A nanobody against the outer membrane lipoprotein Omp10

The target was Omp10 from Rhizobiaceae: MKPLIFAALLAGAATLASCNSYDRAPVRPVAQAPQGVEGSWVDANGLVSTFSAGQFATRTTDTNTTMATGTYITQPGGLIEISLYSNISKSASKANCSLVTPRQLNCTSGSGAQFTLNRQG

The starting binder was a nanobody (VHH): EVQLVESGGGLVQPGRSLTLSCAASGFISEYGFVGWYRQAPGKQRELVAAILNGKTNYADSVKGRFTISRDNAKNSIYLQMNSLRPEDTALYYCAAAKGFFSSDDFYWGQGTQVTVSS

Folding the sequences together gives this model.
């Protein structure tokens, strides 16, 4: 007789359906990565930068203009290294940012200029 | 560092044309991005026309009526505005950039007022 182990274990393993069964209008799986830098951020010039799954981009919202694209790496202590191609200068560039709060990045460009990004939303 | 000074604004009747000029103090040719922004009372500043490394882009609200141009030899940026409408009333700003993250790489003029009213 093996039914007890089968039933209990399968029911437990089938808890893959745990709590996702219909929490109202769940449309897509949510990202399960830590809530670090991912999301949208606005600078002092009104440009919007997005960080998603290692991908970085900066755009205007008004004229469909992509100002920069690239990648980022997160490191301990809320440190982020951005490697990008600027469509303004047509060259590679870097920036290093620190997550000083969940809503504020303090950044330094490769030229040494300091700037702040604020989380949008 | 570049300094930008707009001129050419004024009061005009609907349907008329106006040309805005933006004189630069530095070599504007070093700036891969140039643009015209506008801000109406109570509204957010919006980019209406831009040149990014030779390619022009326009907001839908002005496409076909506004033309941006740059003249590197005269160190100037222009906005030709045709068929003006009351909703074009705004403070118009010239902008130039050779980077995008730093305020030291993104420059703004003081603005010139355009008022379209009969």

The site combined strands and loops. The target's strands presented a largely hydrophobic patch that included F56, A68, L84 and F115, while its loops supplied N45, a threonine-rich stretch from T60 to T66, and N87 and I88. The nanobody's CDR3 laid F100 and F101 on the patch and F106 against target N45. Binder F33 and L52 met target I88, and the framework residue L47 rested on the threonine-rich loop. Residues are numbered sequentially along each chain, without an antibody numbering scheme.

All structures and shifts in affinity described here came from computation, not experiment. Each trial was compared with the reference, the best design up to that point.

The first trial made the substitution G32→N in CDR1, and predicted affinity fell sharply. The glycine had only grazed target I88, and with asparagine there the nanobody could not be placed reliably on the target. Glycine takes little room and permits unusual backbone angles, and either property may have mattered in the starting pose.

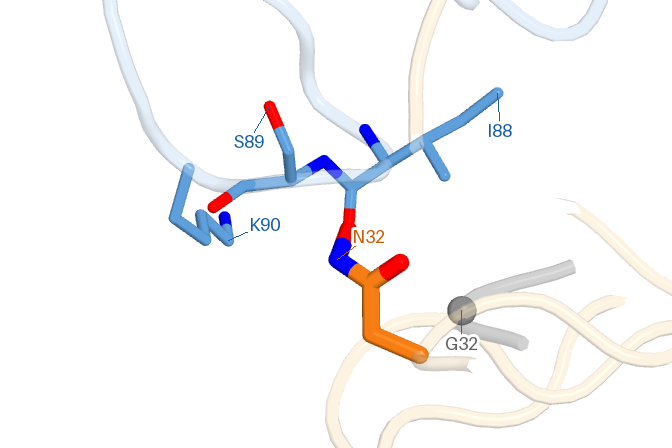
Binder G32→N beside target I88, S89 and K90, with the old side chain in gray, the new one in orange and target residues in blue. Here and below, any dashes link polar atoms that lie close in one sampled model; the discussion ignores those that don't recur across predictions.

Trial 2 introduced N57→F in CDR2 and gave a much poorer predicted binder. The asparagine had lain at the fringe of target T63 and T65, whereas the variant had no dependable binding geometry. A large ring with no hydrogen-bonding group was plausibly a poor partner for these small, hydroxyl-bearing residues.

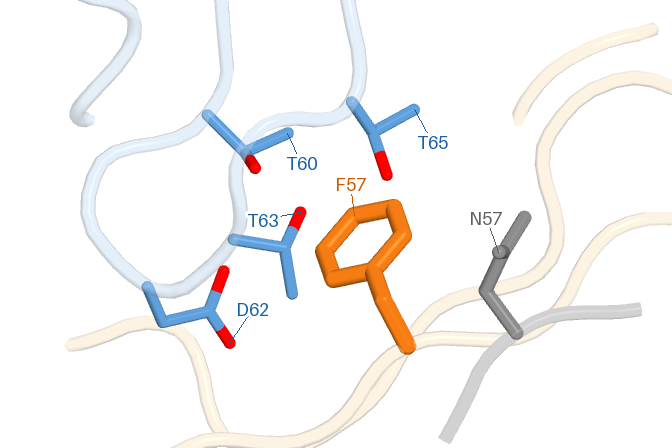
Binder N57→F with target T60, D62, T63 and T65.

With G32→Y in trial 3, predicted affinity again dropped steeply. The glycine's light touch on target I88 gave way to an uncertain pose from which no contacts could be read. That side chains as different as asparagine and tyrosine fared alike suggested that the cost lay in losing glycine.

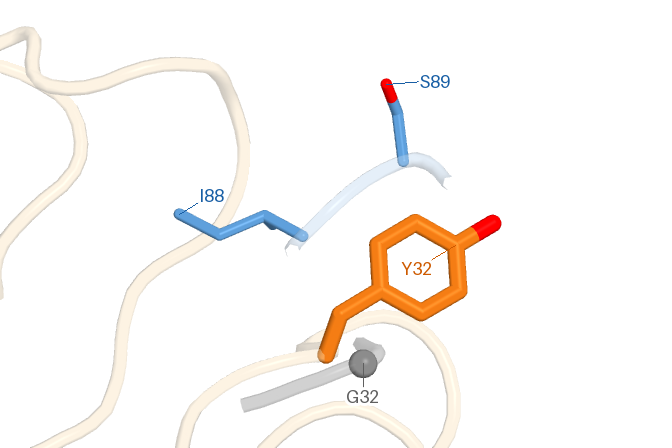
Binder G32→Y near target I88 and S89.

Trial 4 tested F100→Y in CDR3 and left predicted affinity essentially unchanged. Phenylalanine had packed against target T58, A68, L84, S86 and I88, and tyrosine retained A68, L84 and S86. The shared ring apparently did the necessary work, while the added hydroxyl found no hydrogen bond to the target. The starting design remained the reference.

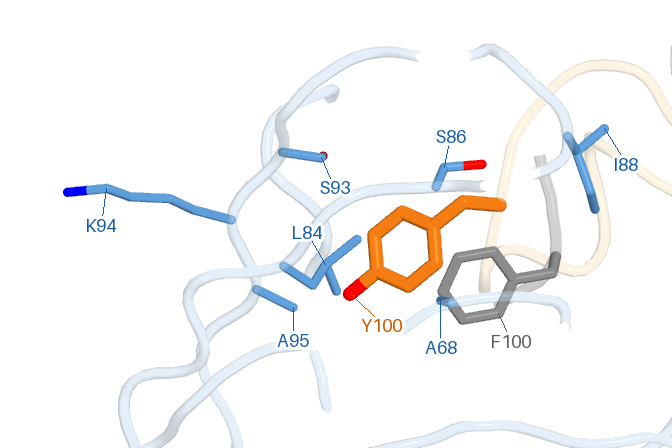
Binder F100→Y among target A68, L84, S86 and I88.

In trial 5, S102→T made no appreciable difference to predicted affinity. Serine had brushed target N45, A113 and F115, and threonine, with its extra methyl group, settled against F115. The closer packing brought no evident benefit, and serine was kept.

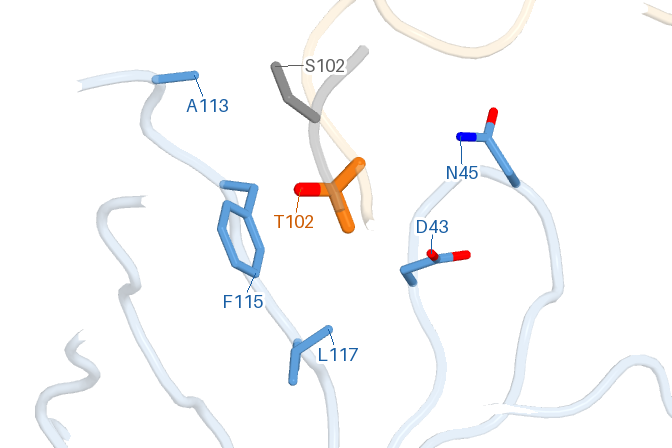
Binder S102→T with target N45, A113 and F115.

Trial 6 made the substitution D104→S, also in CDR3, and predicted affinity rose. Neither residue held a persistent contact with the target, so the contacts did not explain the gain. Removing a negative charge or altering the loop's conformational preferences might have contributed. The S104 design became the reference.

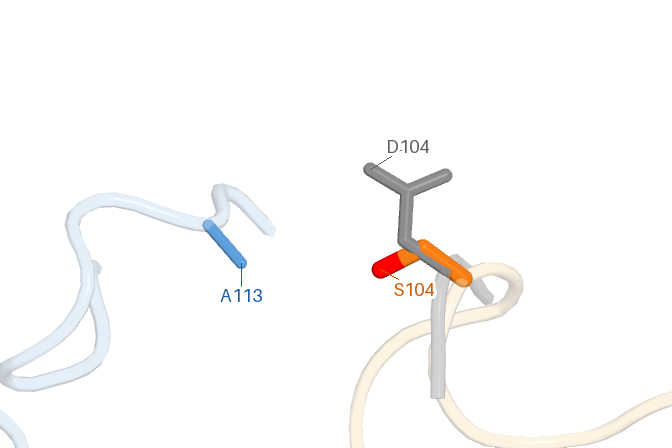
Binder D104→S and target A113.

Trial 7 combined G32→N with F101→P, and the result was a poorer predicted binder. The pose shifted, with binder N32 now packing against target I88 and hydrogen-bonding to its backbone. Binder F101 had lain against target F56, F115 and L117, but the proline met M67 and I88 instead. Binder F100 left target T58, A68 and I88 for S93, S109 and F115. Asparagine could thus be accommodated at position 32 in a rearranged complex. Losing the aromatic ring at 101 was a plausible cost, although the effects of the two substitutions could not be separated.

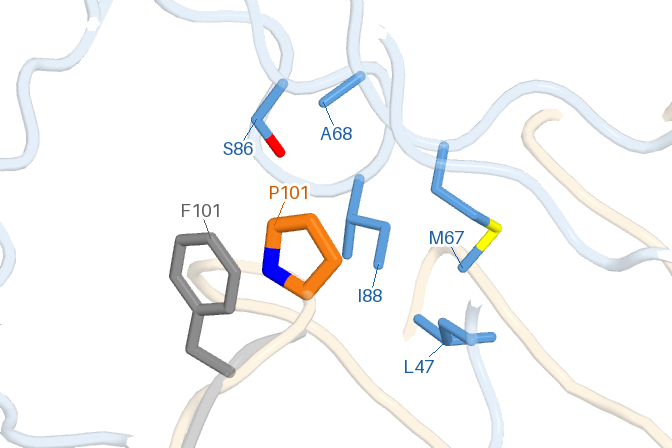
Binder F101→P with target M67, A68, S86 and I88, the earlier binder superimposed on the new pose.

The substitution in trial 8, A50→N in CDR2, raised predicted affinity. Alanine had made no lasting contact, whereas asparagine hydrogen-bonded to target T63 and T65 and packed against T65. Nearby, binder N57 gained a hydrogen bond to target T65, and binder L47 gained packing against target D62. An amide can both donate and accept hydrogen bonds, as can a threonine hydroxyl, and the longer side chain probably brought these compatible groups within reach of each other. N50 joined S104 in the reference.

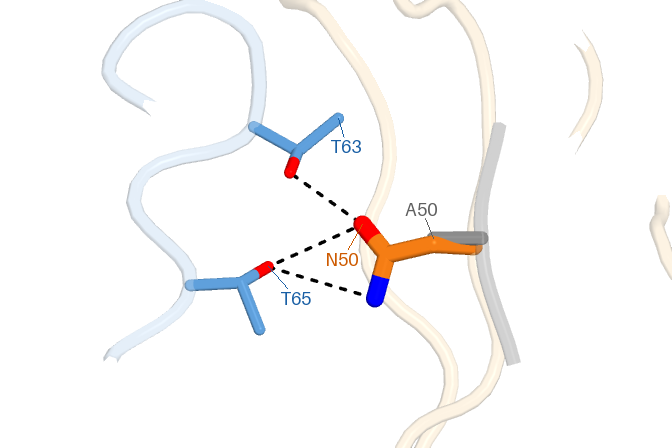
Binder A50→N beside target T63 and T65.

Trial 9 introduced N53→S, and predicted affinity held about level. Asparagine had hydrogen-bonded to the backbone of target N87 and leaned on K90. Serine preserved the hydrogen bond without the lysine contact, which suggested that the latter contributed little. The reference kept N53.

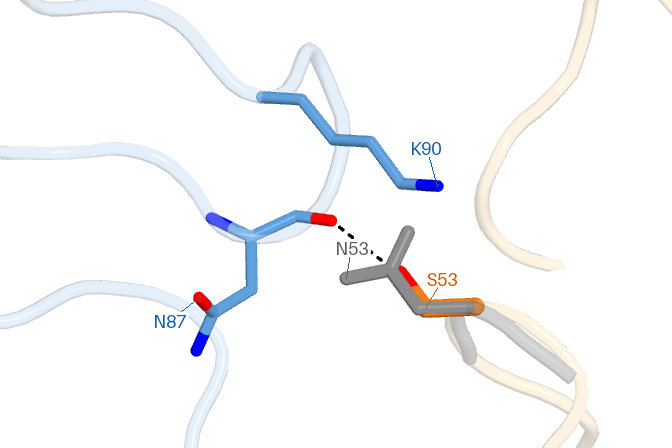
Binder N53→S with target N87 and K90.

Pairing L52→I with N57→L in trial 10 produced a far poorer predicted binder. In the reference, L52 nestled among target T65, M67, N87 and I88, and N57 hydrogen-bonded to target T65. No trustworthy pose emerged for the variant. Isoleucine branches closer to the backbone than leucine and may have fitted less well at 52, while a leucine side chain at 57 could not form the hydrogen bond. The result echoed that of N57→F, but either substitution could have been responsible.

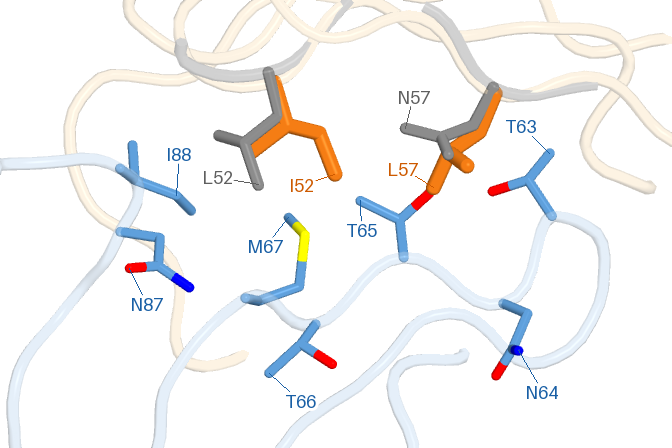
Binder L52→I and N57→L with target T63, T65, M67, N87 and I88, the variant superimposed on the earlier design's pose.

Trial 11 brought together N57→D and S103→A, giving a better predicted binder. Aspartate maintained the hydrogen bond to target T65, and alanine lightly touched target A44 as well as N45, which serine had also skimmed. Elsewhere, binder F33 gained packing against target T60, binder A59 replaced binder L47 in packing against target D62, and the packing of binder N50 moved from target T65 to T63. A carboxylate may have been a stronger acceptor for the threonine hydroxyl, or alanine may have favored a useful CDR3 conformation. Neither substitution was tested alone, and both were carried into the reference.

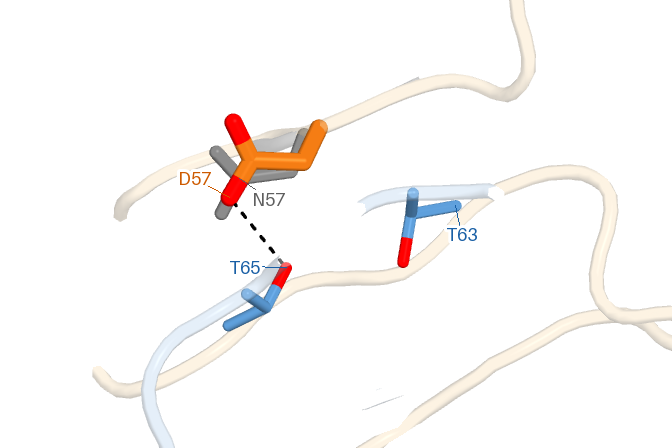
Binder N57→D beside target T63 and T65.

After F101→H in trial 12, predicted affinity fell. Phenylalanine had rested on target F56, L84 and F115. Histidine kept F115 and reached S109, but lost F56 and L84. Its smaller, more polar ring was probably a weaker match for this hydrophobic part of the strands.

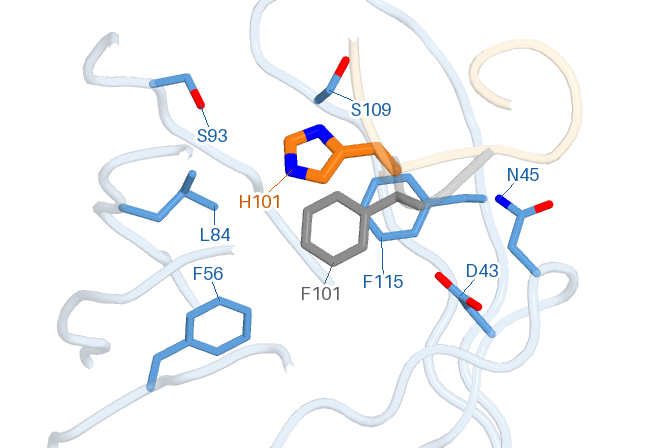
Binder F101→H among target F56, L84, S109 and F115.

Trial 13 tested F106→L, which lowered predicted affinity greatly. The phenylalanine had spanned target N45 and target L47, whereas leucine reached only N45. Binder F100 also exchanged target L47 and T58 for L84 and F115, binder S102 came against target F115, and binder F33 lost target T60. The ring at 106 therefore seemed to help seat CDR3 as a whole, in a way that a smaller aliphatic side chain did not.

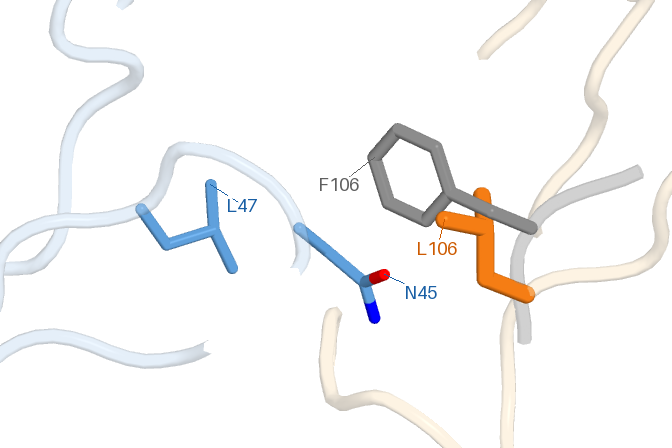
Binder F106→L with the target's N45 and L47.

In trial 14, N50→A and D57→N restored the starting residues at both positions, and predicted affinity fell by a wide margin. Alanine gave up the hydrogen bonds to target T63 and T65, and residue 57 slipped from a hydrogen bond with T65 to a glancing contact with those threonines. Binder F33 and A59 also lost their packing against target T60 and D62, respectively. Together with trial 8, this suggested that N50 helped hold residue 57 within bonding distance of the loop, although the separate value of aspartate remained unresolved.

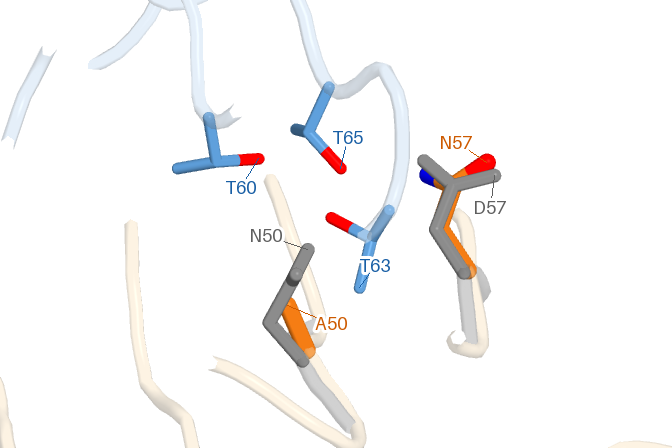
Binder N50→A and D57→N near target T60, T63 and T65.

Trial 15 coupled N50→G with F101→Y and yielded a much poorer predicted binder. Glycine, like alanine, had no sustained contact with the target, so the hydrogen bonds from position 50 disappeared. Binder F33 again parted from target T60, and binder A59 from target D62. Tyrosine retained target F56, L84 and F115 and added T58 and A68. The resemblance to trial 14 pointed toward the loss of N50, but a penalty for placing a hydroxyl on the hydrophobic patch could not be excluded.

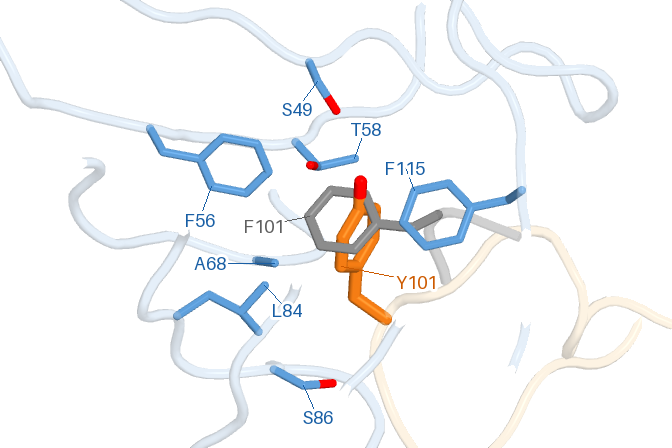
Binder F101→Y with target F56, T58, A68, L84 and F115, the earlier binder superimposed on the new pose.

With F106→H in trial 16, predicted affinity declined steeply. Histidine packed against target N45 and even hydrogen-bonded to it, but did not reach target L47. Binder F100 lost target L47 and I88 while gaining L84, and binder F33 lost target T60. Leucine had offered hydrophobicity and histidine a flat ring, yet both left target L47 without its partners at 100 and 106. The position appeared to need the size and nonpolar surface of phenylalanine together.

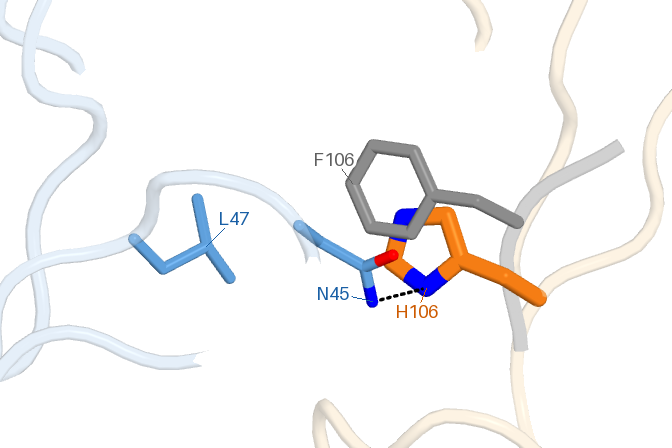
Binder F106→H with the target's N45 and L47.

The best design overall was the reference established in trial 11, carrying A50→N, N57→D, S103→A and D104→S. It was a far better predicted binder than the starting nanobody, and its interface was modelled with confidence.

Its sequence was: EVQLVESGGGLVQPGRSLTLSCAASGFISEYGFVGWYRQAPGKQRELVANILNGKTDYADSVKGRFTISRDNAKNSIYLQMNSLRPEDTALYYCAAAKGFFSASDFYWGQGTQVTVSS

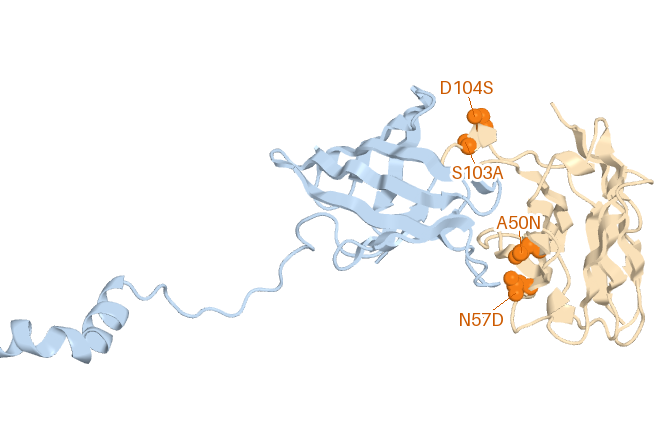
The whole final complex, with Omp10 in pale blue, the nanobody in pale orange and the side chains that differ from the start as orange spheres.

The predictions favored a binder that met the hydrophobic surface of Omp10 with nonpolar side chains. In CDR3, that meant F100 against target L47, T58, A68 and I88, F101 against target F56, L84 and F115, and F106 across target N45 and L47. Tyrosine served about equally well at 100. Binder F33 and L52 covered target M67 and I88, though neither was varied alone.

At the threonine-rich loop, the predictions favored short hydrogen-bonding side chains: asparagine at binder position 50 for target T63 and T65, supported by aspartate or asparagine at 57. Either asparagine or serine at 53 could engage the backbone of target N87. Serine was preferred to aspartate at 104 for reasons the contacts did not reveal, and alanine at 103 was favored only as part of a pair with D57.

The substitutions to avoid, on the evidence of single changes, were asparagine or tyrosine in place of binder G32, phenylalanine at 57, histidine at 101, and leucine or histidine at 106. Paired changes also cautioned against trimming N50 to alanine or glycine, placing proline at 101, or combining isoleucine at 52 with leucine at 57. Predicted affinity was highest when the binder offered polar partners to the target's threonines and kept its phenyl rings on the hydrophobic strands.